Substitutions in an antibody Fv against an Asp23/Gls24 family protein

The target is a bacterial Asp23/Gls24 family envelope stress response protein: MSDLHVDGMGVSAGVVETIVAIATQEVDGVASVGSAKVSGLRGMISNKVSGNTGIDVHIGENDHLTIAVHIVALYGAVLPELAESVRAAISDAVTTQVGAHIDSIDVYVEGLKRDR

Our starting Fv, numbered sequentially along each chain: VH: EVQLQESGPSLVKPSQTLSLTCSVTGDSNFLFAWSWIRKFPGNKLEYMGYINLIGRKVYHPSLKSRISITRDTSKNQYYLQLNSVTTEDTATYYCARGRKHYWGQGTSVTVSS VL: DIVLTQSPATLSVTPGDSVSLSCRASQSVGALLHWYQQKSHESPRLLIKYAFQKVSGIPSRFSGSGSGTDFTLSINSVETEDFGMYFCQQSHSGPFTFGGGTKLEIK

Predicted structure:
Amino acid sequence: MSDLHVDGMGVSAGVVETIVAIATQEVDGVASVGSAKVSGLRGMISNKVSGNTGIDVHIGENDHLTIAVHIVALYGAVLPELAESVRAAISDAVTTQVGAHIDSIDVYVEGLKRDR
Amino acid sequence: EVQLQESGPSLVKPSQTLSLTCSVTGDSNFLFAWSWIRKFPGNKLEYMGYINLIGRKVYHPSLKSRISITRDTSKNQYYLQLNSVTTEDTATYYCARGRKHYWGQGTSVTVSS
Amino acid sequence: DIVLTQSPATLSVTPGDSVSLSCRASQSVGALLHWYQQKSHESPRLLIKYAFQKVSGIPSRFSGSGSGTDFTLSINSVETEDFGMYFCQQSHSGPFTFGGGTKLEIK
Repeated sequence: MSDLHVDGMGVSAGVVETIVAIATQEVDGVASVGSAKVSGLRGMISNKVSGNTGIDVHIGENDHLTIAVHIVALYGAVLPELAESVRAAISDAVTTQVGAHIDSIDVYVEGLKRDR
Repeated sequence: EVQLQESGPSLVKPSQTLSLTCSVTGDSNFLFAWSWIRKFPGNKLEYMGYINLIGRKVYHPSLKSRISITRDTSKNQYYLQLNSVTTEDTATYYCARGRKHYWGQGTSVTVSS
Repeated sequence: DIVLTQSPATLSVTPGDSVSLSCRASQSVGALLHWYQQKSHESPRLLIKYAFQKVSGIPSRFSGSGSGTDFTLSINSVETEDFGMYFCQQSHSGPFTFGGGTKLEIK
């Protein structure tokens, strides 16, 4: 089941992942979406599989979403507050853009980065 | 940088249709909801409605019978139509993107005979 | 639709005072409550998103708190540029709604 069905329209998991990525990147304290570092290895093939590396969307039988997002946080961010902000931003974006119900949003902090 | 600019008439007669255009430049795509908001004399804001990714439109209930929000993604333009206007529709009209980081400058519309 | 009630309607203060502006929702909006400032002749400016997250570039004297139905915008040591209108807005349920606003004015 690769499509979410809303109002008679199919929305691919890839589109949902893109919405999630954009919403996550807009949160202050998020340096990037995805793994902290894959050291330039071309073994980053997994980065190409989903179209939005670091975001997993599962579409359940009832068209409810389960979302996992992996981020690199800016150094100095208060991580519990950052995670709550990311969850709120994703919920806001998905509800507004697609109108789908979300069962859970899990935020994984994969690393830290200085702003400069 | 994303920029939004509203355009349209500054004066509309009662009972006519108000038509406004939001032109978007910079980084825009259909993955955002695009909103119309107005500010009345007396500093009251009303969220008129939005159009989302899938083309779904959500309107303020008081406007539902006379509002239409549409888009042309090939032109990066978003449109507001408000039918059967009265003097109570006199306001500054804004377009805004998604999580409301980007607002247009606003366009002042007066409804008067 | 969700009604947002802001209080007080007008708040007269001297620069340097600390203030709190209230926004109460008619039903829970979770954390999907945002604060805007609008000065004369300007477009609204987003200050706080998701109840407490300060937007980049917003001075540290601004902070937000609350969840569910009761929300507060705090300004520690008001500066002269802070006078203007303040609005809360919910994005929990369509149609999205604004509060009626609080005018922050010089005493």

Every structure and binding outcome here comes from computation rather than experiment.

1. We begin with VH Phe32Gln, VH Asn52Tyr and VL Val55His. Asn52, in CDR-H2, hydrogen-bonds to the backbone of target Thr96 and Gln97. Phe32 grazes target Glu26 and Gln97, and Val55 has no lasting contact. Once these substitutions are made, the predicted interaction is severely undermined, and the starting design remains our baseline. The variant cannot be placed reliably. Tyrosine may be too large for the asparagine's niche, though the other substitutions could contribute.

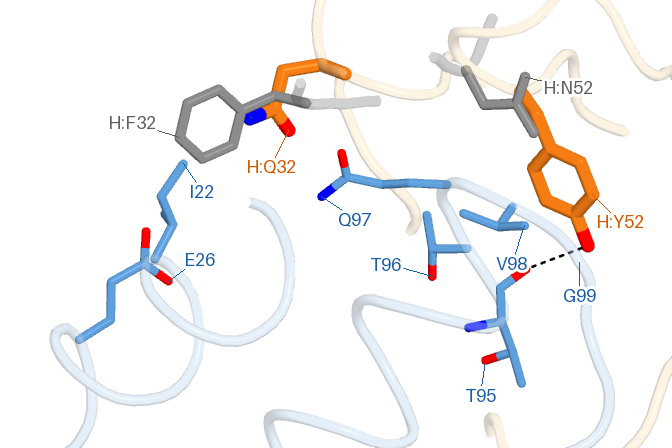
VH Asn52Tyr and Phe32Gln near target Glu26, Thr96 and Gln97, with old side chains gray, new ones orange and target residues blue. Throughout, dashed lines are the polar contacts of just the one model drawn; the description keeps to bonds found in a majority of the models.

2. Next come VH Ile54Gln, VL Gln53Thr and VL Lys54Arg. Ile54 rests on target Met9, in a strand, while Gln53 hydrogen-bonds to the backbone of target Asp28, a loop residue that Lys54 brushes. These substitutions may render the binder far less potent in predicted binding than the baseline, and they are dropped. No dependable complex emerges. Plausibly, polar glutamine suits methionine poorly, or threonine cannot reach the loop.

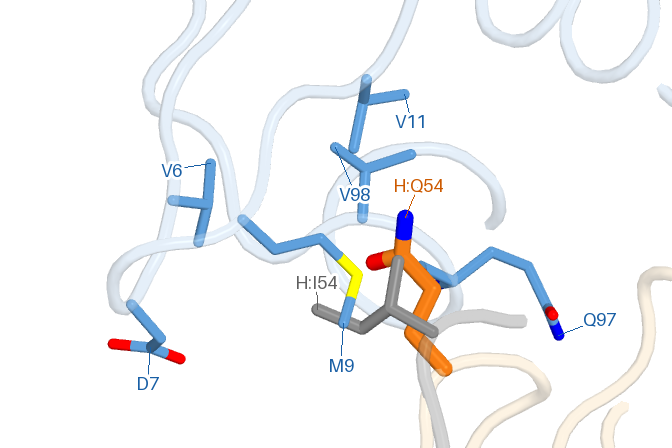
VH Ile54Gln beside target Val6, Met9 and Val11.

3. Now take VH Ile54Val, VH Arg97Tyr and VL Gln53His. Ile54 and Gln53 again start on target Met9 and Asp28, and Arg97, in CDR-H3, has no regular target partner. For the complex, this is a predicted affinity-neutral change, so the baseline stays. Valine keeps the Met9 contact, and histidine keeps the backbone hydrogen bond while leaning on target Val27 and Asp28. Each seems to preserve the chemistry its site uses.

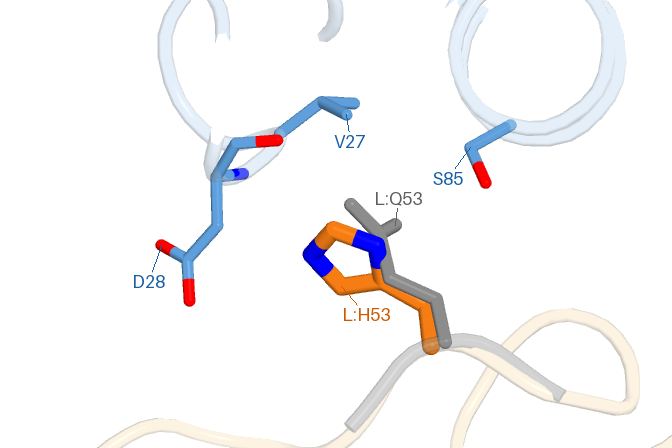
VL Gln53His with target Val27, Asp28 and Ser85.

4. This design pairs VH Phe32Tyr, at a ring that skims target Glu26 and Gln97, with VH Asn52Glu, at the amide holding the backbone of target Thr96 and Gln97. In predicted binding, the advantage goes to the baseline, which we keep. The variant's placement is uncertain, but a charged glutamate cannot donate hydrogen bonds as asparagine does, which may explain the loss.

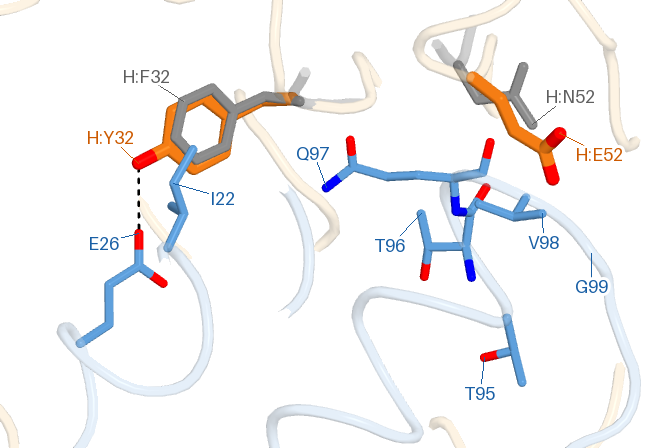
VH Asn52Glu and Phe32Tyr near target Glu26, Thr96 and Gln97.

5. Consider VH Asn52Asp, VH Arg99Ile and VL Ser91Tyr. Asn52 holds that same backbone, Arg99 forms a salt bridge with target Glu26, and Ser91, in CDR-L3, hydrogen-bonds to target Asp92. In this variant, the modelled bond with the target is far weaker than in the baseline, so we discard it. There is no trustworthy structure. Several polar contacts are put at risk together, and we cannot single out a cause.

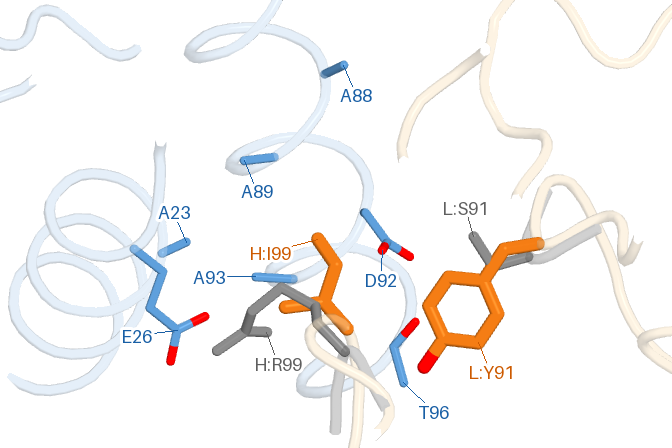
VH Arg99Ile and VL Ser91Tyr, laid onto the earlier design's pose, near target Glu26 and Asp92.

6. We turn to VL Leu32Asn, Lys49Ile and Phe52Gln. Leu32 lies against target Ala88 and Asp92, framework Lys49 hydrogen-bonds to the backbone of target Glu26, and Phe52 meets target Glu81. In this variant, the computed interaction is greatly weakened, and the baseline stands. No clear binding arrangement appears. Lost packing on the helix and the loss of lysine's donor group are both possible reasons.

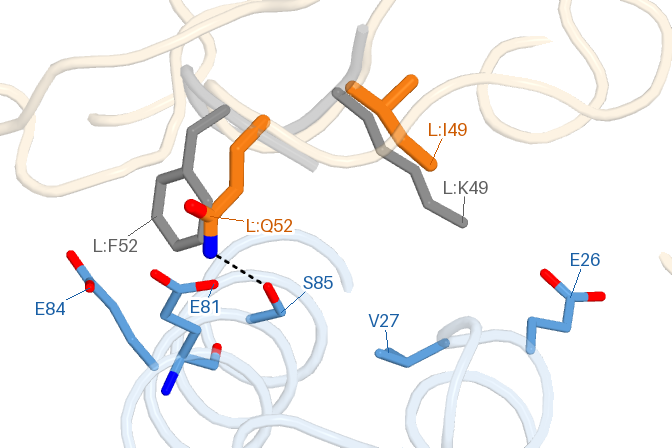
VL Phe52Gln and Lys49Ile with target Glu26, Val27 and Glu81.

7. In CDR-L3 we have VL His92Phe and Phe96Leu. His92 makes no persistent contact, and Phe96 only just reaches target Thr96. Once both substitutions are made, the predicted interaction is undermined, so neither is kept. The variant has no reliable placement, and such sparse original contacts do not explain the result.

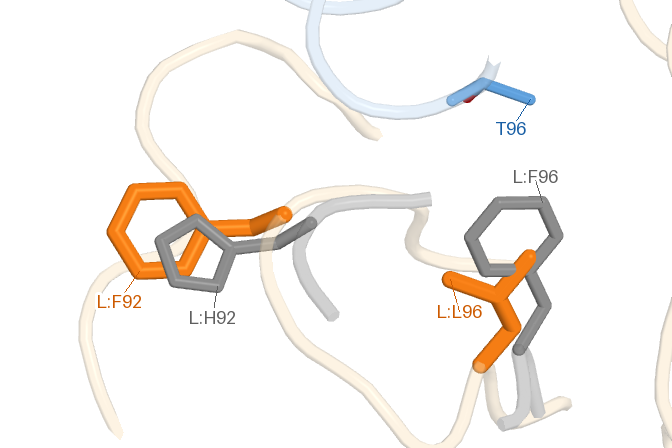
VL Phe96Leu and His92Phe with target Thr96.

8. Next are VH Phe32His and VL Ala31Leu. Phe32 lightly touches target Glu26 and Gln97, while Ala31, in CDR-L1, has no stable contact. The pair may render the binder more potent in predicted binding, and this design becomes the baseline. Leu31 now lies against target Glu84 and Ala88, and His32 merely grazes Gln97. The longer aliphatic side chain probably covers more of the helix, although its effect is not isolated from the histidine's.

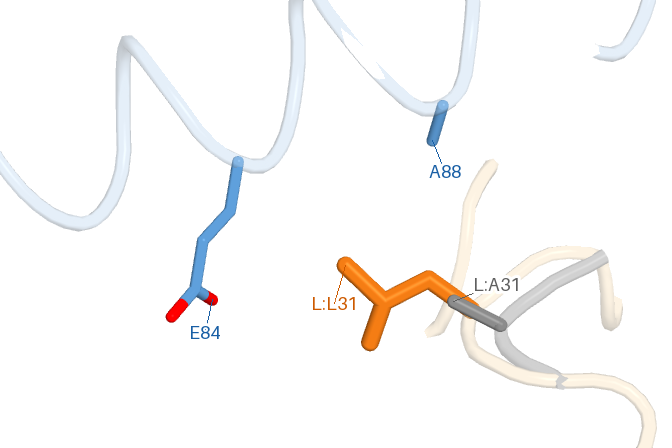
VL Ala31Leu beside target Glu84 and Ala88.

9. Now come VH Arg99Ser, VL Phe52Ser and VL Gln53Asn. In this baseline, Arg99 forms its salt bridge with target Glu26 and touches Ala23 and Ala93. Phe52 meets target Glu81, and Gln53 contacts target Val27 and hydrogen-bonds to Ser85. For the complex, this is a predicted affinity-enhancing change, and we carry all three forward. Neither serine holds a steady contact, but Asn53 sits against target Val27 and Asp28 and bonds to the Asp28 backbone. Elsewhere, the VH Ala33 backbone gains a hydrogen bond to target Gln97, and VH Ile54 reaches target Val6. Smaller side chains may let the Fv settle differently, outweighing the lost contacts.

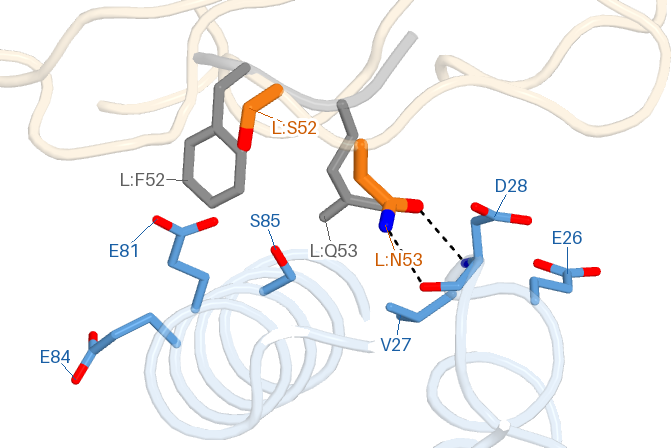
VL Gln53Asn and Phe52Ser with target Val27, Asp28, Glu81 and Ser85.

10. This design combines VH Asn52Tyr with VL Tyr50Phe. Asn52 still holds the backbone of target Thr96 and Gln97. Tyr50, in CDR-L2, covers target Ala88, Ala89 and Asp92 and hydrogen-bonds to that aspartate. In computed binding, a large advantage goes to the baseline, which stays. We have no convincing structure, but the substitutions remove an amide and a hydroxyl that each bonded to the target, and either loss could matter.

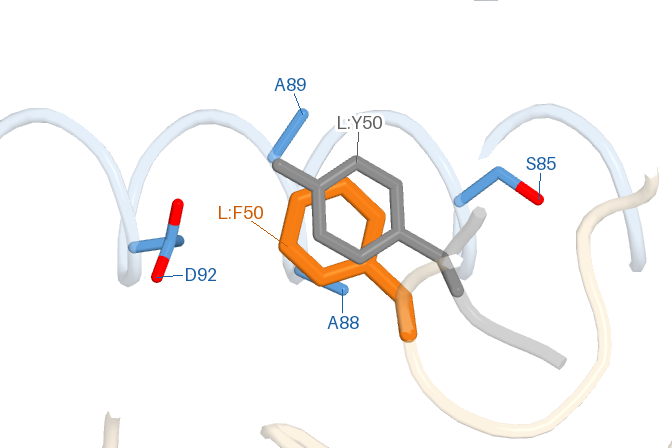
VL Tyr50Phe with target Ala88, Ala89 and Asp92.

11. Take VH Leu53Met, VL Tyr50Pro and VL Ser91Tyr. Leu53 nestles against target Ile19 and Gln97, while Tyr50 and Ser91 both hydrogen-bond to target Asp92. In this variant, the bond with the target is expected to be far weaker, and we keep the baseline. The complex is unresolved. Proline removes both ring and hydroxyl, and the new tyrosine may crowd Asp92, so we learn little about the methionine.

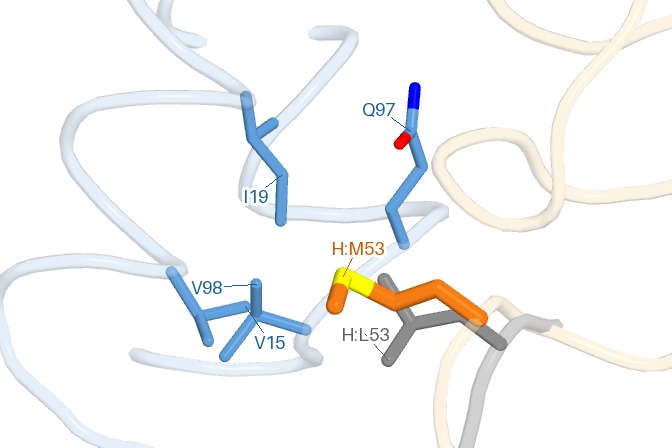
VH Leu53Met among target Val15, Ile19, Gln97 and Val98.

12. Here we have VH Ala33Val and VL Leu32His. Ala33, in CDR-H1, bonds through its backbone to target Gln97, and Leu32 rests on target Ala88 and Asp92. In this variant, the predicted interaction is strengthened, giving a new baseline. Val33 fits against target Thr96 and Gln97 in place of the backbone bond. His32 keeps leucine's contacts and adds a hydrogen bond to Asp92, and VL Phe96 closes onto target Thr96. Histidine may combine bulk and polarity better than the asparagine tried earlier, but valine could share the credit.

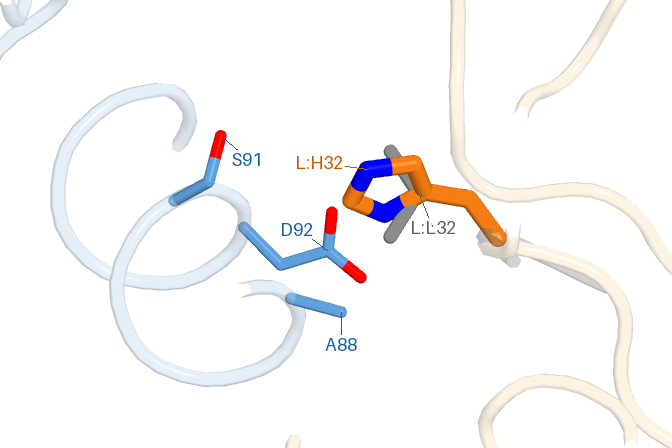
VL Leu32His with target Ala88, Ser91 and Asp92.

13. Next are VL Asn53Ser and Ser91Lys. Asn53 bonds to the backbone of target Asp28 and touches target Ser85, and VL Ser91 bonds to target Asp92. Once these substitutions are made, the modelled interaction is badly undermined, so the baseline holds. Both new residues only brush those partners, VL His32 loses Asp92, and VL Phe96 loses target Thr96. Serine may be too short for the loop, and lysine, despite its complementary charge, too long to fit beside Asp92.

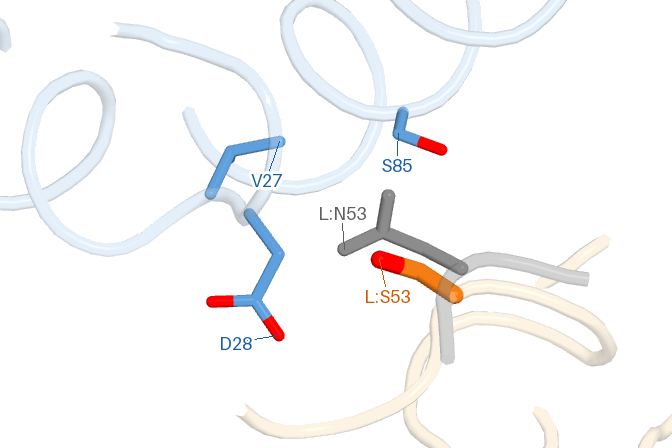
VL Asn53Ser with target Val27, Asp28 and Ser85.

14. Now VL Asn53Ser comes with VH Arg97Ser and VL Phe96Tyr. Asn53 engages target Asp28 and Ser85, Arg97 now forms a salt bridge with target Glu26, and Phe96 rests on target Thr96. These substitutions may render the binder far less potent in predicted binding, and none is retained. No reliable pose is found. Asn53Ser is suspect again, though it is never tested alone, and the lost charge or added hydroxyl could also be responsible.

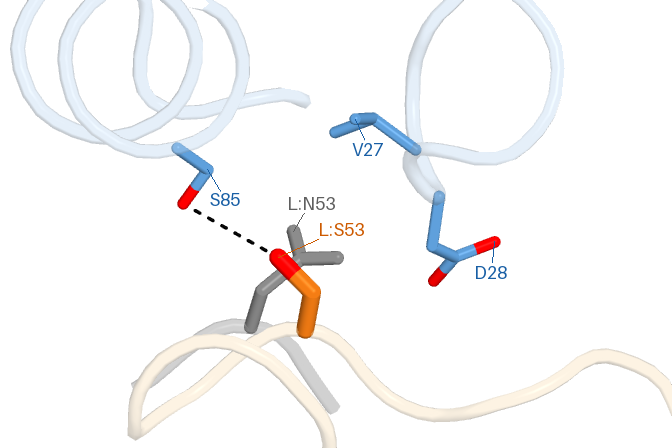
VL Asn53Ser in this design, near target Val27, Asp28 and Ser85.

15. Consider VH Ile54Phe and VL Lys54Leu. Ile54 sits on target Met9, and Lys54 skims target Asp28. For the complex, this is a predicted affinity-neutral change, leaving the baseline in place. Phenylalanine spreads across target Met9, Val11, Gln97 and Val98, and leucine still skims Asp28, but VH Val33 loses target Thr96. The gain and loss may roughly cancel.

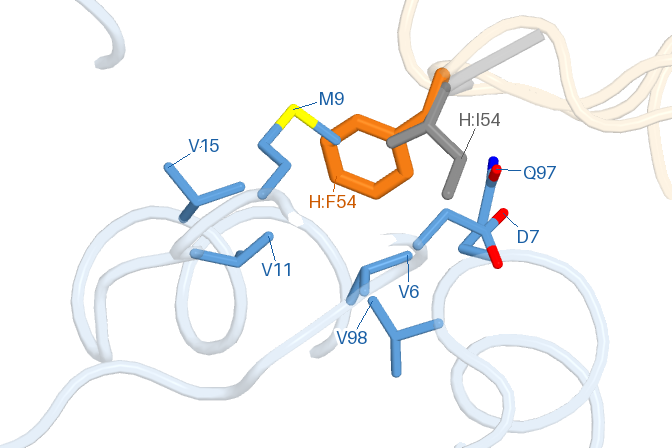
VH Ile54Phe among target Met9, Val11, Gln97 and Val98.

The best overall is design 12, predicted to bind far better than the start, with moderate confidence in its interface. It carries VH Phe32His, Ala33Val and Arg99Ser, with VL Ala31Leu, Leu32His, Phe52Ser and Gln53Asn.

Its sequence: VH: EVQLQESGPSLVKPSQTLSLTCSVTGDSNFLHVWSWIRKFPGNKLEYMGYINLIGRKVYHPSLKSRISITRDTSKNQYYLQLNSVTTEDTATYYCARGSKHYWGQGTSVTVSS VL: DIVLTQSPATLSVTPGDSVSLSCRASQSVGLHLHWYQQKSHESPRLLIKYASNKVSGIPSRFSGSGSGTDFTLSINSVETEDFGMYFCQQSHSGPFTFGGGTKLEIK

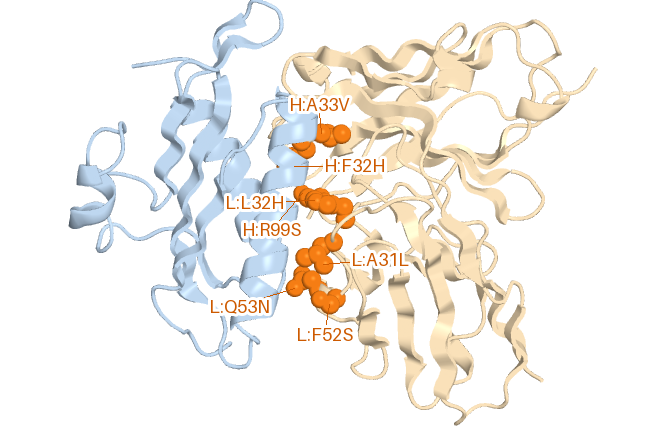
The whole final complex, with the target pale blue, the binder pale orange and side chains that differ from the start as orange spheres.

So what does this target want? Because the substitutions come in groups, each preference is an inference. Around target Asp92, the predictions favor hydrogen-bond donors that fit closely: VL His32, VL Tyr50 and a small VL Ser91, with VL Leu31 covering nearby target Glu84. At target Thr96 and Gln97, they favor the amide of VH Asn52, surrounded by nonpolar VH Val33, VH Leu53 and VL Phe96. Target Met9 accepts hydrophobic residues of several sizes at VH position 54.

The acidic target residues Asp7, Glu26 and Asp28 pair with VH Arg56, VH Arg97 and VL Lys49, respectively, and the Asp28 backbone takes asparagine, glutamine or histidine at VL position 53. The predictions disfavor designs that replace VH Asn52 or VL Tyr50, enlarge VL Ser91, or put serine or threonine at VL position 53.